Q: A histidine on a loop of the target, a bacterial prohead protease, has three binder side chains gathered around it. What makes up the rest of the site?

Target: MNIKQHLLNTLKTDSVLNLTGDKKVHFIHANNPIAPYIEYMVISETGAEYSEGKENYTKYTVQVDIFSLGNYSELENEIKSVLINAGYCRDQAIDLYENKTGLYHKVMRFNISLPY

Starting minibinder: GVKFEDVISFIAIVIHYLRYYAKTEEGKKEYKRLIKAYFELLEANLSGKVSKKEIRQIIIKYIKDLLEYIKKHGGASPERVKKLEKYLKELEN

Predicted complex (target, then binder):
């Protein structure tokens, strides 16, 4: 299973979807989304991890974005929960606000090592 | 050096908000081309078959195209334009 599908399957759960405005998880280009909404993407493949002299794992960096007109704490916490439970580790996060749209925007980066 | 991950992540922020400013049919068409090119950049970067030197050149071209789009159609603050220009300068060095 590739990393894009792994991330999608991890996010696409009832507990996450029920907290969104459109019951969807969007790959980087949400088409007519309804806030609060989620975009995700895979940023990079970095390094290979070895154990006992052979390559077993690839490390991926991914990003999950929340766009909301209001409070998004419950959605943020649920996304972090499902990702952490699936083996993702938090990397960094940034809070933004876009005046013209009135959107609060949480940018969250995670990484995960997956076997070949 | 500049991390490709930071540049790619910032580009995503910029292109997300461009959608709210594309008013003409030409602007909408050009925006869709930018989105497709961004998908292609991500796929190239993930493939492991394209060298870091080649990925750097793809990112450079993308930022130049993105800046031209913004010049023609707007949709990014001066701060975002300056940051794109800073990344471009760093990548070309």
């Amino acid at each position: 299973m590739n990393i894009k599908q792994h991330l999608l399957n991890t996010l696409k759960t009832d507990s996450v979807l029920n907290l969104t405005g459109d019951k969807k998880v969007h790959f980087i280009h949400a088409n007519n989304p309804i806030a609060p909404y989620i975009e995700y993407m895979v940023i990079s493949e970095t390094g290979a991890e070895y154990s006992e002299g052979k390559e077993n794992y690839t490390k991926y960096t991914v990003q999950v974005d929340i766009f909301s007109l209001g409070n998004y704490s419950e959605l943020e916490n649920e996304i972090k929960s499902v990702l952490i439970n699936a083996g993702y580790c938090r990397d960094q996060a940034i809070d933004l606000y876009e005046n013209k749209t009135g959107l609060y925007h949480k940018v969250m980066r995670f990484n995960i090592s997956l076997p070949y | 050096g500049v991390k490709f991950e930071d540049v790619i992540s910032f580009i995503a922020i910029v292109i997300h908000y461009l959608r709210y400013y594309a008013k003409t049919e030409e602007g909408k068409k050009e925006y869709k081309r930018l989105i497709k090119a961004y998908f292609e950049l991500l796929e190239a970067n993930l493939s492991g078959k394209v060298s870091k030197k080649e990925i750097r050149q793809i990112i450079i071209k993308y930022i130049k195209d993105l800046l031209e789009y913004i010049k023609k159609h707007g949709g990014a603050s001066p701060e975002r334009v300056k940051k794109l220009e800073k990344y471009l300068k760093e990548l070309e060095n």

A: Apart from that histidine, H29, and a few other loop residues, it is mostly strands, which meet the binder's first two helices. All structures and binding outcomes here are predictions, with no measured affinities behind them. Each mutant is compared with the template, meaning the best design so far.

Q: Is the E5R, S9A, L42P mutant predicted to bind better, worse or the same as the template?

A: Far worse. In the template's first helix, E5 hydrogen-bonds to target S44 and T61, and S9 to target Q63. The mutant cannot be placed reliably. Losing those bonds could matter, as could proline distorting the second helix, but the effects cannot be separated.

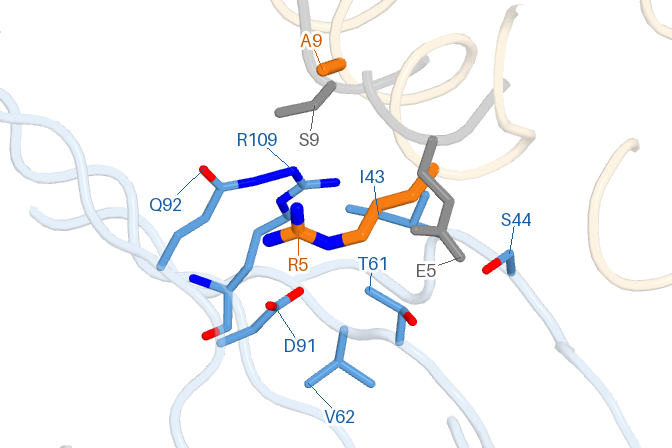
E5R and S9A overlaid on the template's pose near target S44 and T61, with old side chains gray, new ones orange and target residues blue. Here and below, any dashes link polar atoms that lie close in one sampled model; the text follows the consensus of the predictions, so the two can differ.

Q: Is predicted binding gained or reduced with H16K?

A: Reduced. H16, on the first helix, hydrogen-bonds to target Y37 and E39 and rests against F67. Lysine leaves the pose uncertain, so in these surroundings it apparently fails to replace the ring.

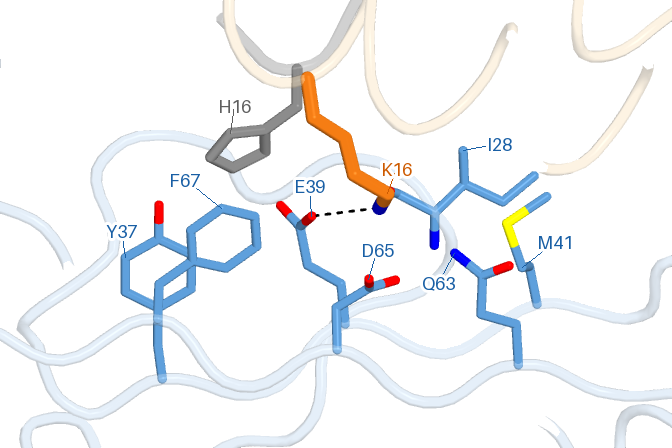
H16K beside target Y37, E39, D65 and F67.

Q: What's the computed binding outcome of F39E?

A: A large reduction. Binder F39, on the second helix, lies against target I28, and the mutant has no dependable pose. This template may rely on that hydrophobic contact.

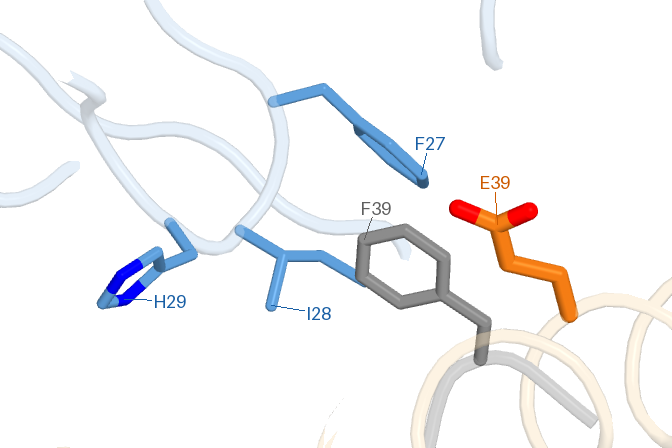
F39E near target F27, I28 and H29.

Q: Is Y17S expected to make the binder less effective?

A: Yes, much less. Y17, on the first helix, contacts target F67 and E98 and hydrogen-bonds to H105. No clear binding mode emerges with serine, whose short side chain plausibly leaves a gap that nothing in this template compensates for.

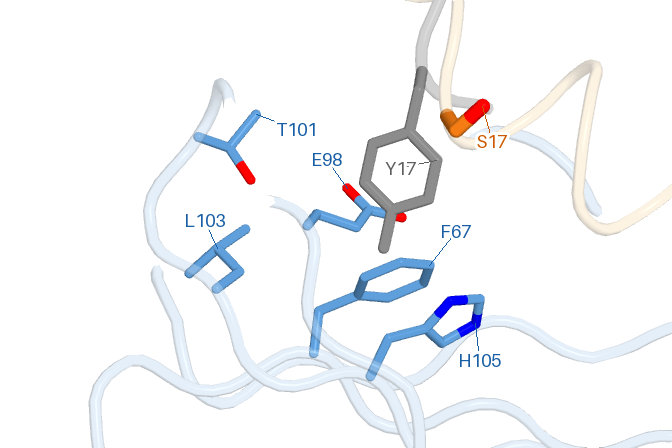
Y17S with target F67, E98 and H105.

Q: Does H73Y come out better, worse or the same in the predictions?

A: Worse, with an uncertain pose. H73 sits on the binder's third helix and has no lasting contact with the target, so the contacts don't explain this.

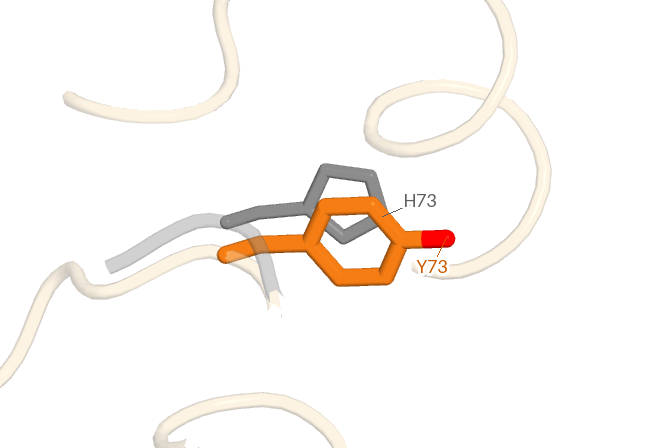
H73Y, with no target residue close enough to draw.

Q: Does R19G gain or lose modelled binding?

A: Neither; it's about unchanged. R19, on the first helix, leans on target H29, hydrogen-bonds to the A30 backbone and forms a salt bridge with target E39. Glycine gives all that up, suggesting that a well-connected side chain can add little net benefit. The template keeps arginine.

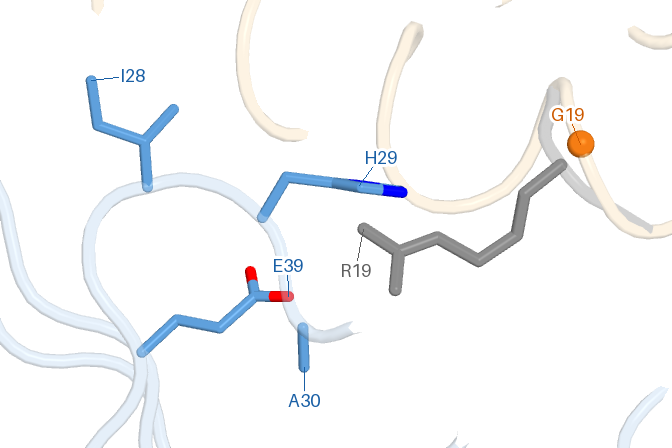
R19G near target H29, A30 and E39.

Q: What's the predicted effect of E5I?

A: A reduction. Binder E5 lies along target I43 while hydrogen-bonding to S44 and T61. Isoleucine's side chain cannot bond to those hydroxyls, which may be why its placement is doubtful.

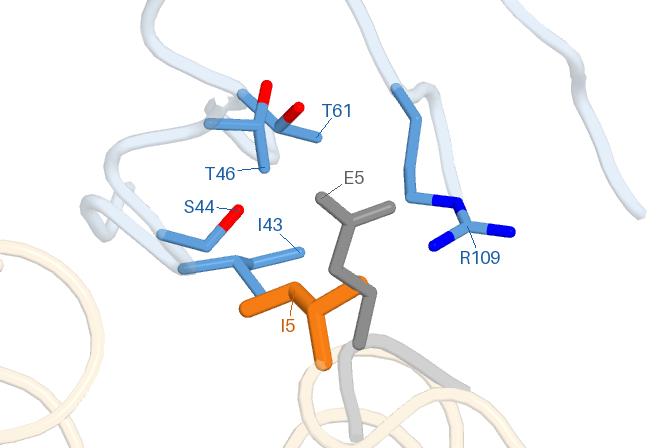
E5I overlaid on the template's pose beside target I43, S44 and T61.

Q: Does Y31S weaken computed binding?

A: Yes, greatly. Y31, on the second helix, both presses against target H29 and hydrogen-bonds to it. Serine is probably too short for either role, and no convincing complex results.

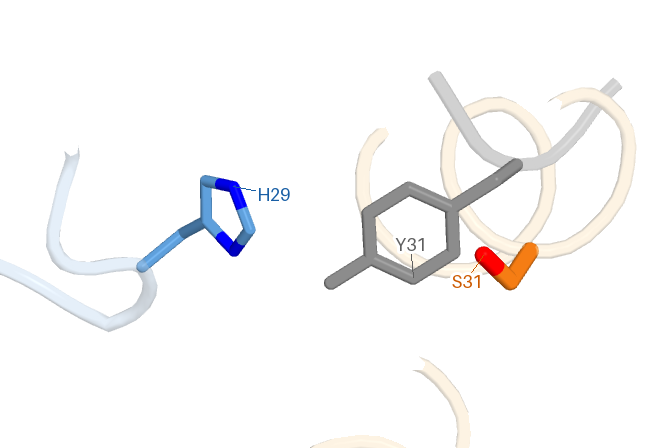
Y31S next to target H29.

Q: With E5Y, S9P and Y31A together, is expected binding better, worse or the same?

A: Far worse, without a reliable pose. The substitutions replace the hydrogen-bond partners of target S44, T61, Q63 and H29, and proline may disrupt the first helix. No single one can be blamed.

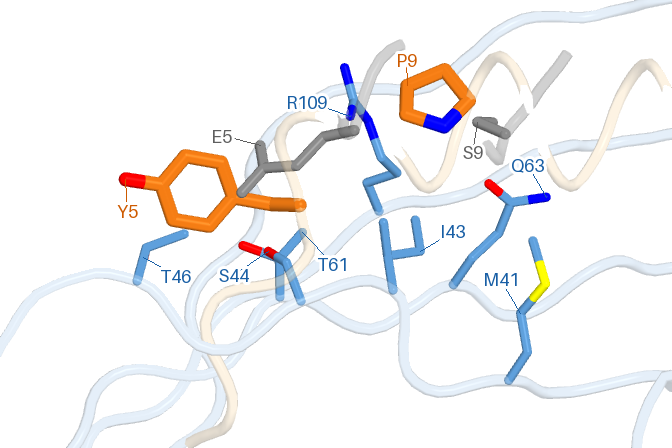
E5Y and S9P overlaid on the template's pose near target S44, T61 and Q63.

Q: Is predicted binding gained or reduced with A12I, Y20W and I35N?

A: Sharply reduced. In the binder, first-helix A12 touches target M41, loop residue Y20 hydrogen-bonds to target Y37, and second-helix I35 meets target H29. The mutant's position is unresolved. Crowding from two larger side chains and the loss of a hydrophobic contact are both possible causes.

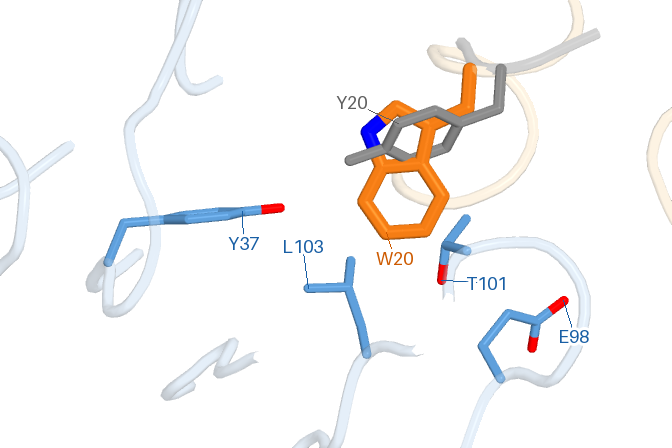
Y20W overlaid on the template's pose near target Y37, T101 and L103.

Q: What's the modelled outcome of H16K, Y17S and G75N?

A: A large improvement, and this mutant becomes the template. Where H16 bonds to target Y37 and E39, K16 forms salt bridges with target E39 and D65 and hydrogen-bonds to the I28 backbone, still touching F67. Its flexible, positive side chain seems suited to that acidic pair. Of the tyrosine's partners, S17 keeps only target E98, while N75, in a binder loop, just grazes target K100. Binder R19 also trades its bond to the target's A30 backbone for one to Y37.

H16K and Y17S each hurt alone, so their effects depend on context. Perhaps the smaller serine lets lysine settle into place, though a role for G75N cannot be excluded.

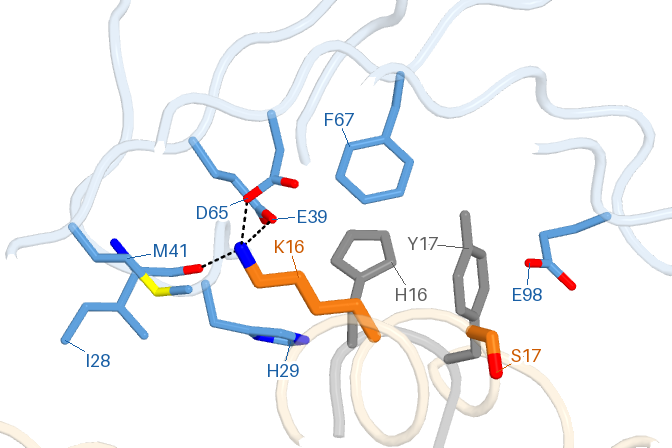
H16K and Y17S among target I28, E39, D65, F67 and E98.

Q: Are I8L, K16E and L42M predicted to make this template less effective?

A: Yes, far less, and the pose becomes unclear. Binder I8 contacts target I43, and L42 contacts target I28 and M41; both stay hydrophobic. K16E is the likeliest cause, since it would face target E39 and D65 with a like charge, but it isn't tested alone.

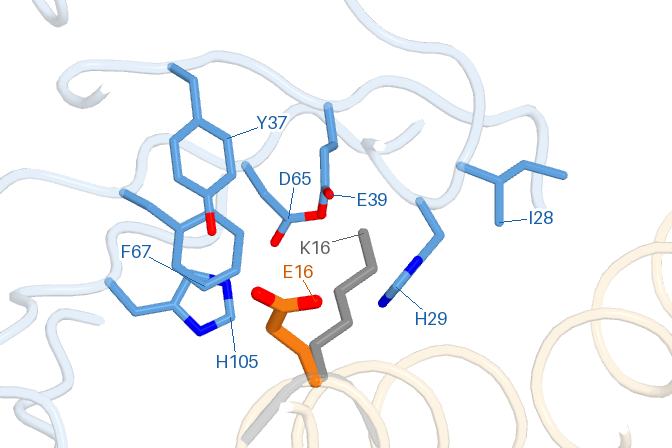
K16E overlaid on the template's pose near target E39, D65 and F67.

Q: Is R80L better, worse or the same for computed binding?

A: Far worse. R80, on the fourth helix, forms a salt bridge with target E98. Leucine has no charge to offer, and the mutant lacks a trustworthy pose, suggesting that the pairing helps position the binder.

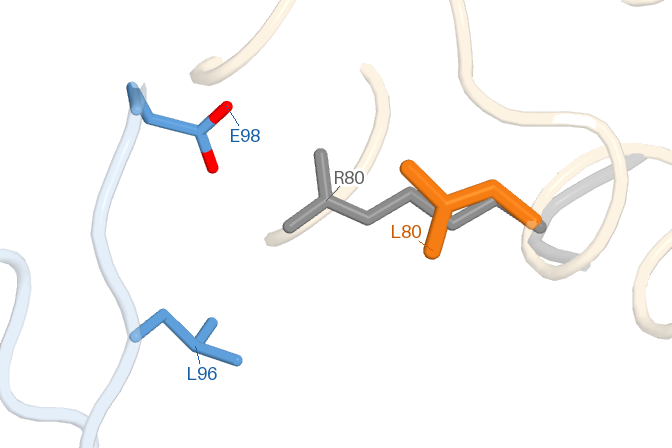
R80L overlaid on the template's pose beside target L96 and E98.

Q: On the current template, is predicted binding gained or reduced with F39E?

A: Gained, so the substitution is carried forward. Binder F39 touches target F27 and I28; glutamate keeps the I28 contact, and binder R19 regains its bond to the target's A30 backbone. The same substitution badly hurts the starting design. Perhaps anchoring through K16 makes the ring dispensable, though the local contacts don't explain the gain.

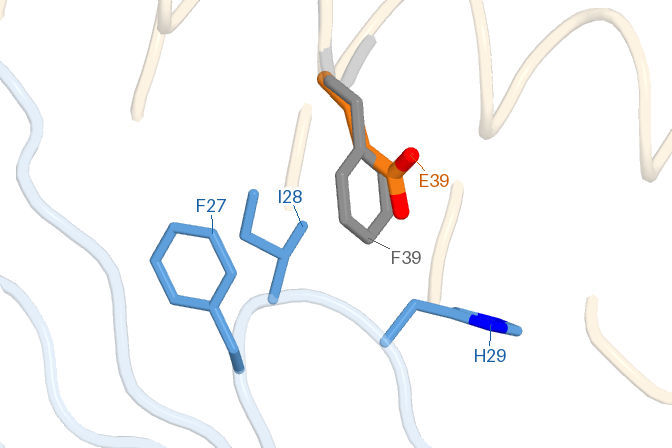
F39E in the K16-bearing template, near target F27, I28 and H29.

Q: What's the expected outcome of S17D, R19M and E43F?

A: A large reduction, with no settled pose. Binder S17 lies against target E98, which could repel aspartate. The other substitutions remove salt bridges from R19 to target E39 and from second-helix E43 to target K4. R19G is tolerated in the starting design, so arginine's loss need not be the cause.

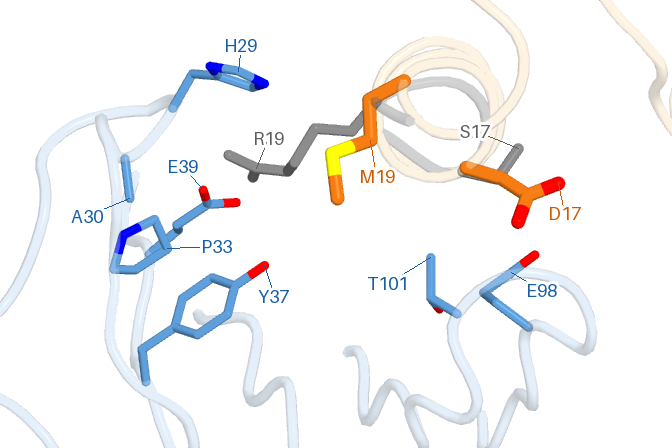
R19M and S17D overlaid on the template's pose near target H29, E39 and E98.

Q: Does E43D make the binder less effective in the predictions?

A: No; about equally effective. Aspartate is shorter but keeps the salt bridge with target K4, so either acid seems to serve. The template retains E43.

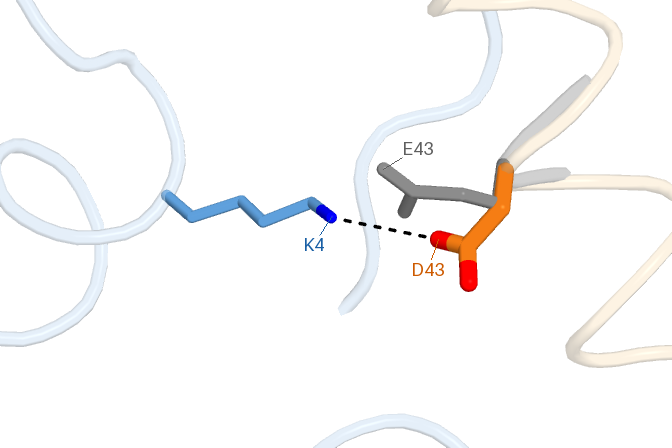
E43D beside target K4.

Q: Is the I11L, E43D, R56K mutant modelled as better, worse or the same?

A: About the same, so the template stands. Binder positions 11 and 56, on the first and third helices, make no persistent target contact before or after these conservative substitutions. D43 again pairs with target K4, and a new hydrogen bond from binder S9 to target R109 brings no evident benefit.

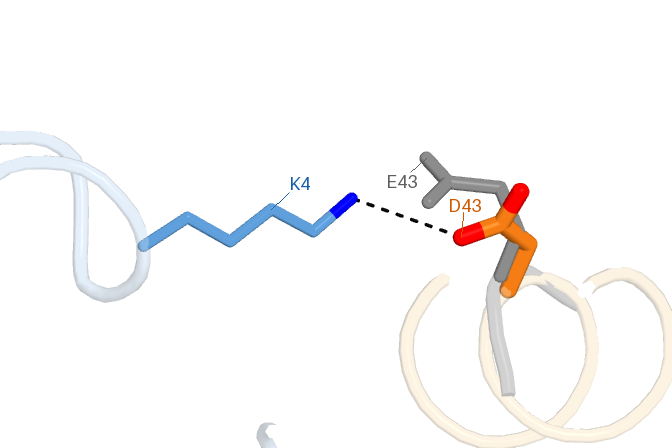
E43D from the triple mutant, beside target K4.

Q: Is computed binding gained or reduced with N45Q?

A: Neither; it's essentially unchanged, and N45 stays. This second-helix asparagine hydrogen-bonds to the backbone of target I43, whereas the longer glutamine only brushes I43 and S44. Binder L46 also loses touch with target E45. Those contacts appear to contribute little.

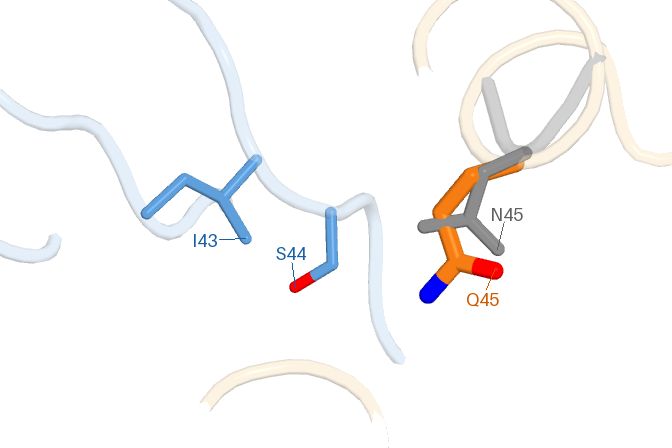
N45Q near target I43 and S44.

Q: Which design is best overall?

A: The one carrying H16K, Y17S, F39E and G75N. It is predicted to bind far better than the start, with a confidently modelled interface.

Final sequence: GVKFEDVISFIAIVIKSLRYYAKTEEGKKEYKRLIKAYEELLEANLSGKVSKKEIRQIIIKYIKDLLEYIKKHGNASPERVKKLEKYLKELEN

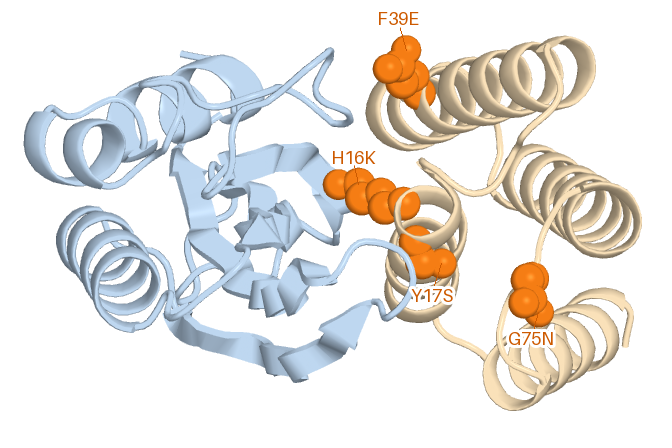
The whole final complex, with the target pale blue, the binder pale orange and side chains that differ from the start as orange spheres.

Q: What does this target want from a binder?

A: The predictions favor complementary charges around a hydrophobic middle. That means lysine at binder position 16 for target E39 and D65, accompanied by S17 and N75; arginine at 80 for target E98; and either acid at 43 for target K4. They also favor glutamate at 5 for the hydroxyls of target S44 and T61, and tyrosine at 31 for target H29. Binder I8, A12, I13, Y38 and L42 cover the target's I28, M41, I43, L96 and V107, although their individual contributions are untested.

The predictions argue against shrinking binder Y31 or making positions 5 and 80 hydrophobic. Less certainly, because the evidence comes from combined substitutions, they disfavor prolines in the interface helices and acids at 16 or 17. Context matters too: K16, S17 and binder E39 each lower predicted binding when placed alone in the starting design, yet all belong to the best one.